# Shaping a nanobody interface on an Enterobacter tail assembly chaperone

The nanobody covers a surface of the Enterobacter tail assembly chaperone where strands rich in aromatic residues meet neighbouring helices and loops. This surface offers rings to pack against, backbone groups for hydrogen bonding and a small charged patch.

Target sequence: MIMGTAYVWSPSSSGFYPESEKERLKEIGAWPSDGVEVTEEEYEALFQVPPGKYIDTVDGRPGWVSAPTPPNSELLAKAISDLSAVYKSDINELNTAYLAAIVNDGPTEATKQLAVRNQITARKAKYATDIQEAKSRYPV

Starting nanobody: QVQLQESGGGLVQAGGSLRLSCAASGSISGFLFLTWYRQAPGKQREWVATMDRDGDTYYASSVEGRFTLSRDNAKNTVYLQMNSLKPEDTAVYYCNLNDRRGSYWGQGTQVTVSS

The predicted pose of the binder on its target:
């Protein structure tokens, strides 16, 4: 492994700047004045970012910072969106099944229609419950 | 939670052009930095270009003047326009988005430049 500086980290800009570009970046005034030296090995290790973290300045050096939890209003909106998408798909399938049960002839037609109606009713009730659970999980 | 997907790679003759896209599943207006890297078989990953939080761009000397970064915030996408391609540009190209929601990588897109 080769020791040495491969990059600098700028705490003020929250970015890496490669040493191979130092002279060019200085010429155009873009080389950071507050750069902290980073080896290639440190750089590669920093990009193995744990879940829920990102790279920013920690005690004057690049390190892993915990990402803030999104506000409950955003988490709830996402949860409702996901529930609605699955619900719409499920209801569309059940509506198709009900139409098929209506047009079928046979001795079990009424039983099939009732079964699909019950499934639709149950699915609507589950959706209402899922929405209330989401609101309880992410109070706003 | 942001997912990234690179696209636009392919096979092209030397001297040709490709435009790579790094598309995000959420807003990119608040990132700290977005960086393109490339990795050829048996070689270490190489920095190619960076867009900083102010929208300023920086390029490796090997691609300066040939590659251009741009972004479209409405589409949550950063583009890498690659002109005057050389066989040495052959690699898998990766984008990394680092912002306060997290650090994200795409799966990469293969660029192959034939002589």
């Amino acid at each position: 492994m080769i020791m040495g500086t491969a990059y600098v980290w700028s705490p003020s800009s929250s970015g890496f700047y490669p040493e191979s570009e130092k002279e060019r970046l200085k010429e155009i005034g873009a080389w950071p004045s507050d750069g902290v030296e980073v080896t290639e090995e440190e750089y590669e290790a920093l990009f193995q970012v744990p879940p829920g973290k990102y790279i920013d300045t920690v005690d004057g050096r690049p390190g892993w910072v915990s990402a803030p939890t999104p506000p409950n209003s955003e988490l709830l909106a996402k949860a409702i969106s996901d529930l609605s998408a699955v619900y719409k798909s499920d209801i569309n399938e059940l509506n198709t099944a009900y139409l098929a049960a209506i047009v079928n002839d046979g001795p079990t037609e009424a039983t099939k229609q009732l079964a699909v109606r019950n499934q639709i009713t149950a699915r609507k009730a589950k959706y209402a419950t899922d929405i209330q659970e989401a609101k309880s999980r992410y109070p706003v | 939670q942001v997912q990234l997907q690179e696209s636009g790679g392919g096979l092209v003759q030397a001297g040709g052009s490709l435009r790579l896209s790094c598309a995000a599943s959420g807003s990119i207006s608040g990132f700290l930095f977005l960086t393109w890297y490339r990795q050829a078989p048996g070689k270490q990953r190489e920095w190619v270009a960076t867009m900083d939080r102010d929208g300023d761009t920086y390029y490796a000397s090997s691609v300066e003047g040939r590659f251009t970064l741009s972004r479209d915030n409405a589409k949550n996408t950063v583009y890498l326009q690659m002109n005057s391609l050389k066989p040495e540009d052959t690699a898998v190209y990766y984008c990394n988005l680092n912002d306060r929601r997290g650090s994200y990588w795409g799966q990469g897109t293969q660029v192959t430049v034939s002589s």

Numbering is sequential along each chain and follows no antibody scheme. In the starting complex, the binder's CDR1 lies against target residues including W9, F16, F47 and Y54. CDR2 reaches the target's S13, Y17 and R24, while CDR3 meets its F47, V49 and K53 to I55. The framework also takes part, contacting target P18, E21, R24, Y43 and F47.

All structures and binding effects described here are computed, and experiments would be needed to confirm them. Each design is made from, and compared with, the best sequence so far, called the parent sequence. Edits always refer to the binder.

## 1. L32M and N98I

The design combining L32M and N98I ranks far worse than the starting sequence. In the parent, binder L32 in CDR1 rests against target S14 and Y54, while binder N98 in CDR3 contacts target I55 and hydrogen-bonds to its backbone. The variant cannot be placed reliably on the target. An isoleucine side chain cannot form that hydrogen bond, which is a plausible cost, but either edit could be responsible.

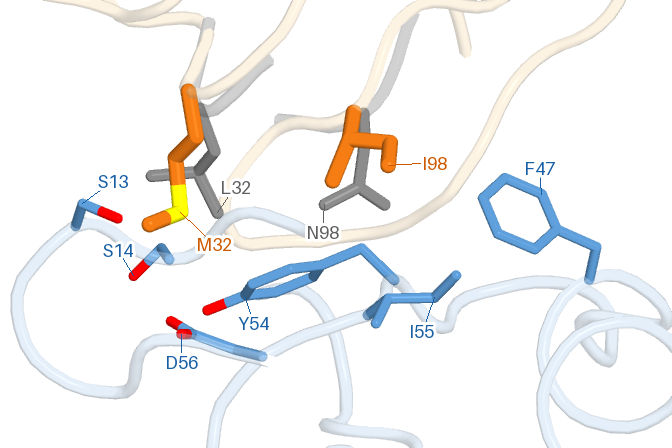
L32M and N98I laid onto the parent's pose, with old side chains in gray, new ones in orange and target residues, including S14, Y54 and I55, in blue. The close-ups each come from a single predicted structure, whose polar contacts are dashed; a bond that most other predictions lack is treated as absent in the text.

## 2. L32H

With L32H alone, computed binding goes down. Histidine puts a polar ring where leucine met target S14 and Y54, and may suit the tyrosine less well than an aliphatic group does. The modelled complex is too uncertain to confirm this.

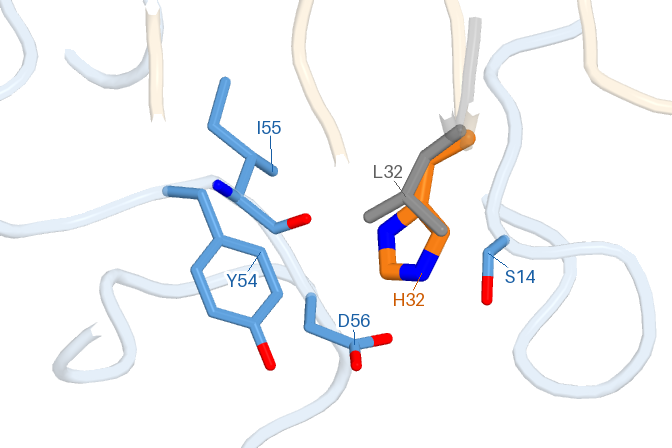
L32H beside target S14, Y54, I55 and D56.

## 3. L32E

L32E is also expected to hurt. No dependable arrangement emerges, but replacing leucine's contact with target Y54 by a partly buried carboxylate would probably be costly, particularly with the acidic target D56 nearby.

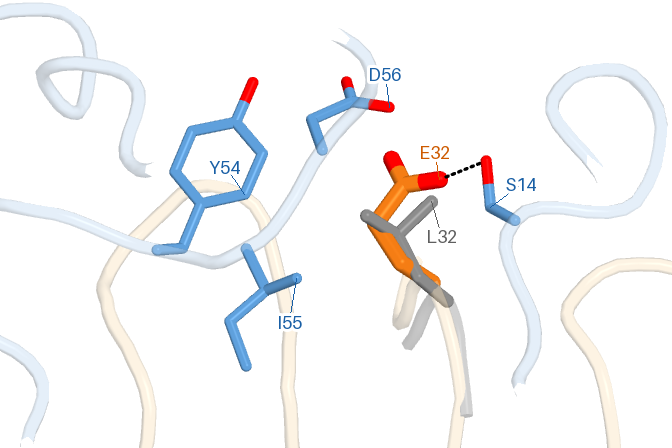
L32E with target S14, Y54, I55 and D56.

## 4. N98Q

N98Q is expected to give a much weaker binder. Glutamine keeps the amide with which asparagine bonds to the backbone of target I55, but carries it one methylene farther out. Although the new contacts are unresolved, the result suggests that this site depends on reach as well as on polarity.

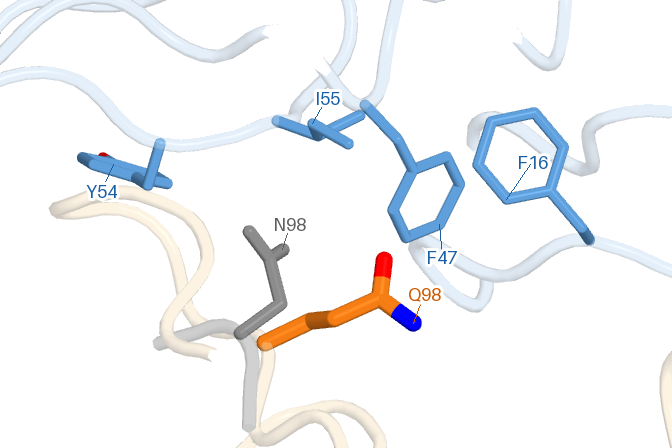
N98Q laid onto the parent's pose, among target F16, F47, Y54 and I55.

## 5. F33L and R100P

Computed binding falls sharply with F33L and R100P. In the parent, binder F33 nestles among target W9, G15, F16 and F47, and binder R100 leans on target Y54. Leucine may fill the aromatic cluster poorly, and proline may distort CDR3. The two effects cannot be separated, and the variant's position on the target is uncertain.

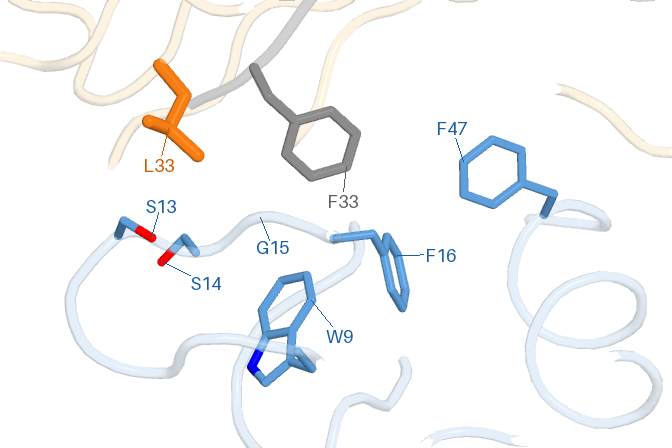
F33L with target residues including W9, G15, F16 and F47.

## 6. L32I and R101L

Together, L32I and R101L rank far worse than the parent sequence. The first changes the branching of the side chain beside target S14 and Y54, and the second removes a CDR3 charge that only grazes target A67. These contacts do not explain so large a drop, and there is no trustworthy model of the new ones.

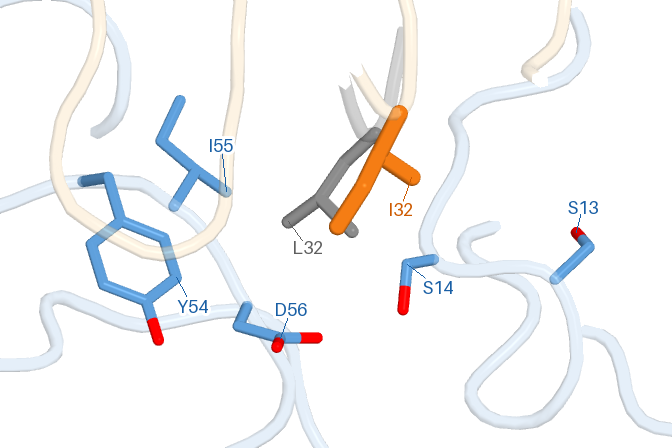
L32I laid onto the parent's pose, near target S13, S14, Y54, I55 and D56.

## 7. R53T

R53T lowers computed binding. Binder R53 in CDR2 lies against target S13, and the short, branched threonine may fail to reach this loop. That remains an inference, since the variant's binding geometry is unsettled. The starting nanobody is still the parent sequence.

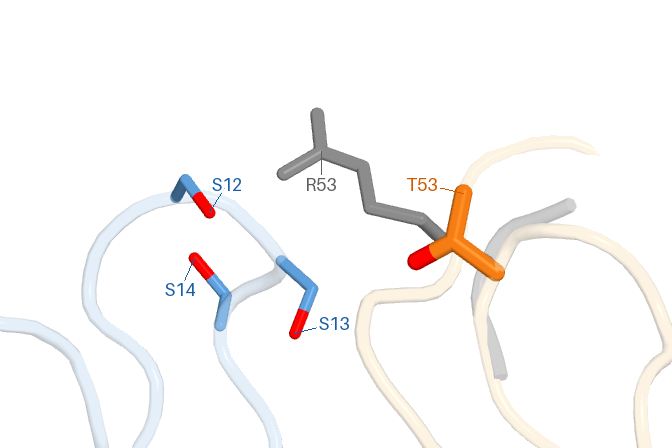
R53T next to target S12, S13 and S14.

## 8. R53K and S103V

The design carrying R53K and S103V ranks better and becomes the parent sequence. The binder's new lysine keeps the contact with target S13 and adds a hydrogen bond to the backbone of target S12. In CDR3, binder S103 touches target V49 and shares a backbone hydrogen bond with the target's own K53. Valine loses that bond but spreads its contact across target V49, Y54 and I55.

A flexible amine suits a polar loop, and valine suits a largely nonpolar patch, so either edit or both could supply the gain.

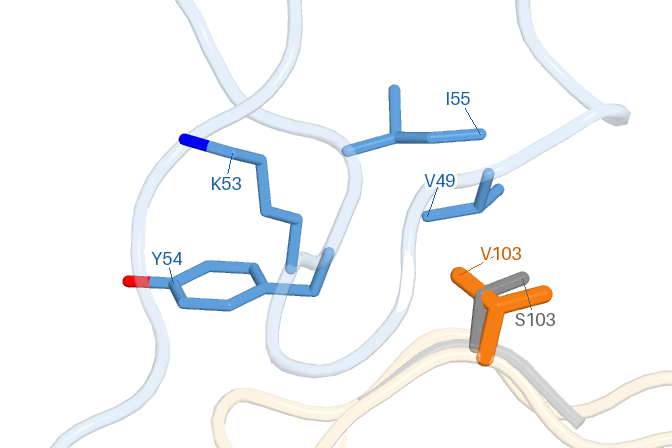
S103V among target V49, K53, Y54 and I55.

## 9. R100K

R100K is expected to hurt badly in this parent. Binder R100 lies against target Y54, whereas the lysine variant has no well-defined placement. Lysine keeps the charge while giving up the flat guanidinium group, but the contacts alone do not account for the size of the loss.

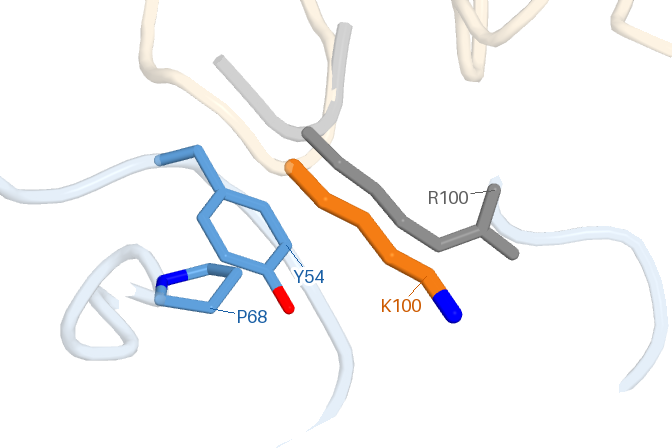
R100K near target Y54 and P68.

## 10. D52H and R100W

D52H with R100W leaves computed binding about the same, and neither edit is kept. Binder D52 only brushes target S13 and Y17, whereas histidine contacts target G15 and Y17 and hydrogen-bonds to Y17 and the F16 backbone. Tryptophan stays on target Y54 and extends to P68 and P70.

Elsewhere, binder K53 loses its bond to target S12, and binder V103 parts from target I55. These losses may offset the new contacts.

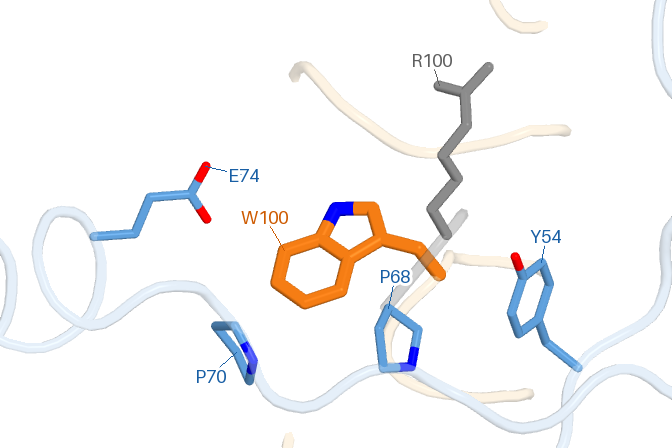
R100W with target Y54, P68, P70 and E74.

## 11. K53R and N98F

The pairing of K53R and N98F ranks far worse. The first edit removes the lysine that bonds to target S12, restoring the original arginine. The second puts a bulky ring in place of the amide that bonds to the backbone of target I55. The new interface cannot be read reliably. Design 4 makes N98F the likelier cause, although it is not isolated here.

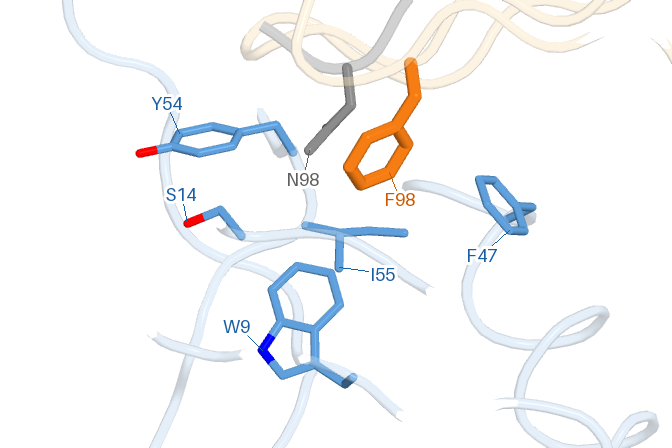
N98F among target W9, S14, F47, Y54 and I55.

## 12. D52L

Computed binding goes up with D52L, and the edit joins the parent sequence. Where aspartate makes only marginal contact, leucine settles against target G15 and Y17. The gain comes even though binder L32 leaves target S14 and hydrogen bonds are lost from binder K53 to target S12 and from binder Y59 to target R24. Exchanging a poorly engaged charge for a nonpolar group beside the tyrosine ring appears to outweigh these losses.

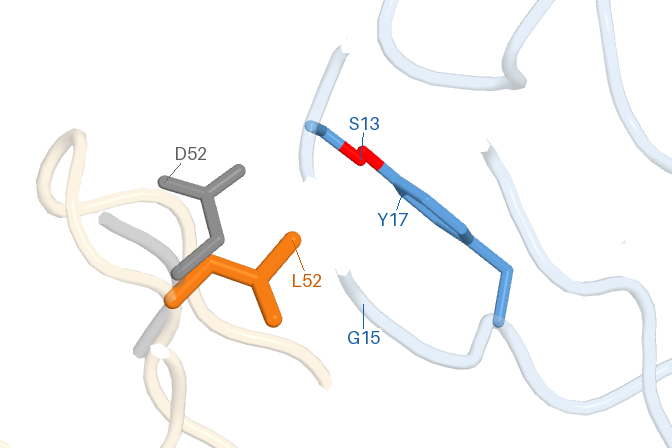
D52L beside target S13, G15 and Y17.

## 13. R100K

R100K, now made in the parent containing L52, ranks about the same and is not carried forward. Lysine lies against target Y54 as arginine does. Binder K53 gains a hydrogen bond to target S14 and binder Y59 regains its bond to target R24, while binder L52 loses touch with target G15.

The contrast with design 9 indicates that arginine is not required here. The effect of this edit seems to depend on the surrounding sequence, for reasons the contacts do not reveal.

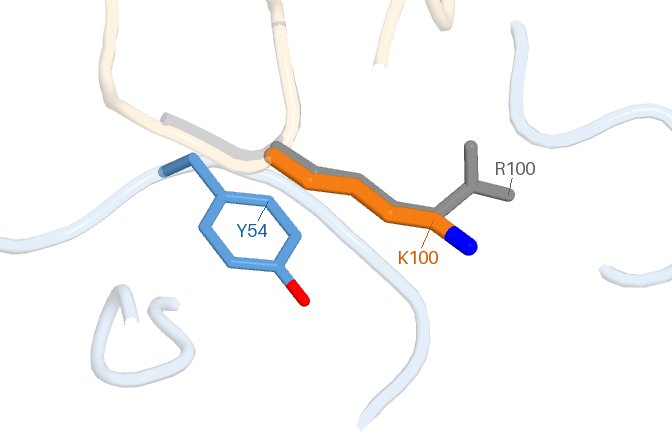
R100K against target Y54.

## 14. L32I and Y58L

The design with L32I and Y58L is expected to be a stronger binder, and both edits are kept. In the parent, binder L32 touches target Y54 and D56, whereas isoleucine touches Y54 and S14. Binder Y58 hydrogen-bonds to target Y17 and contacts Y17, P18 and L25, while the smaller leucine retains only the packing against Y17.

Nearby, the backbone of binder Y59 gains a hydrogen bond to target R24, and binder S61 gains a bond to target E21 and contact with R24. Binder L52 loses contact with target G15. A smaller residue at position 58 may let this stretch sit closer to the charged patch, but neither edit is tested alone. L32I also appears in design 6, so a poorly ranked pair need not rule out both of its members.

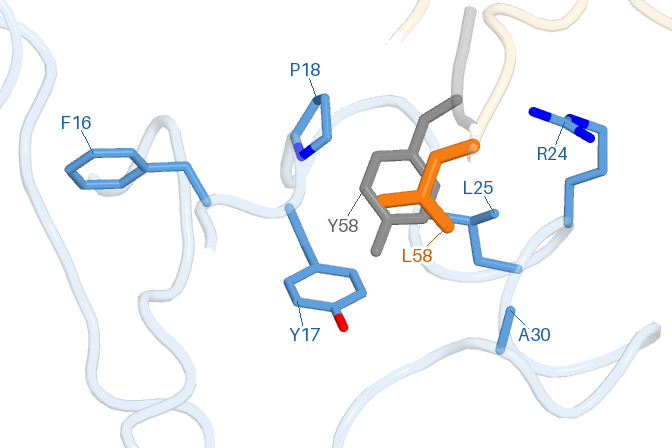
Y58L with target residues including Y17, P18, R24 and L25.

## 15. K53Q and D99W

K53Q with D99W brings computed binding down steeply, and the parent sequence stands. Glutamine keeps the hydrogen bond to target S14 but loses lysine's bond to the target S12 backbone and its packing against S13 and S14. Binder position 99 only skims target Y54, whether as aspartate or tryptophan.

New contacts form from binder Y37 to target Y43 and from binder V103 to target F47, along with a salt bridge from binder R45 to target E44, but they do not compensate. A looser hold on the serines, an altered CDR3, or both may be responsible.

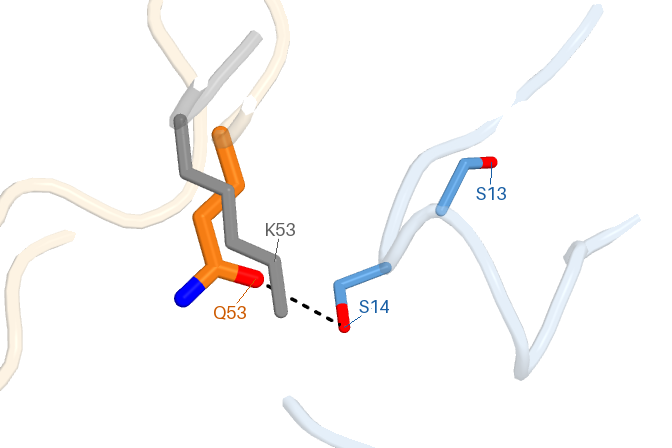
K53Q near target S13 and S14, with the parent laid onto the variant's pose.

## The resulting design

The best design overall is design 14, which carries L32I, D52L, R53K, Y58L and S103V. It ranks far better than the starting nanobody, and its interface is predicted with confidence.

Final sequence: QVQLQESGGGLVQAGGSLRLSCAASGSISGFIFLTWYRQAPGKQREWVATMLKDGDTLYASSVEGRFTLSRDNAKNTVYLQMNSLKPEDTAVYYCNLNDRRGVYWGQGTQVTVSS

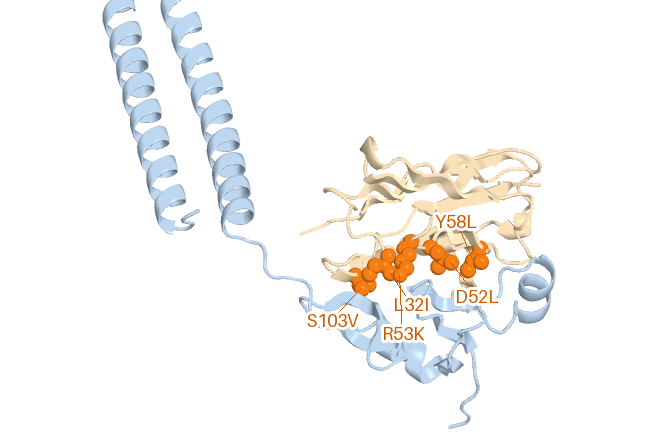
The whole final complex, with the target in pale blue, the binder in pale orange and side chains that differ from the start as orange spheres.

## What this target asks of a binder

The predictions favor aliphatic side chains against the target's tyrosines: binder L52 and L58 on target Y17, and binder I32 and V103 on target Y54, with V103 also covering target V49 and I55. Of these, only L52 is shown to help on its own. Binder F33 occupies the cluster of target W9, F16 and F47, and binder N96 also touches F47. Binder position 100 rests on target Y54, where arginine, lysine and tryptophan each appear acceptable in some backgrounds.

Among polar contacts, the predictions favor asparagine at binder position 98 for the backbone of target I55, and lysine at binder position 53 for target S12 to S14. Binder Y59, S61 and E64 engage target E21 and R24, and binder Y37 bonds to target Y43, although no edit tests these positions.

The computed results argue against replacing binder N98, even with glutamine, against histidine or glutamate at position 32, and against threonine at position 53. F33L, R100P, R101L, K53Q and D99W also warrant caution, though each is seen only in a pair. Added contacts alone do not guarantee a better ranking, and the favored designs combine moderately sized nonpolar side chains with a preserved hydrogen bond to the backbone of target I55.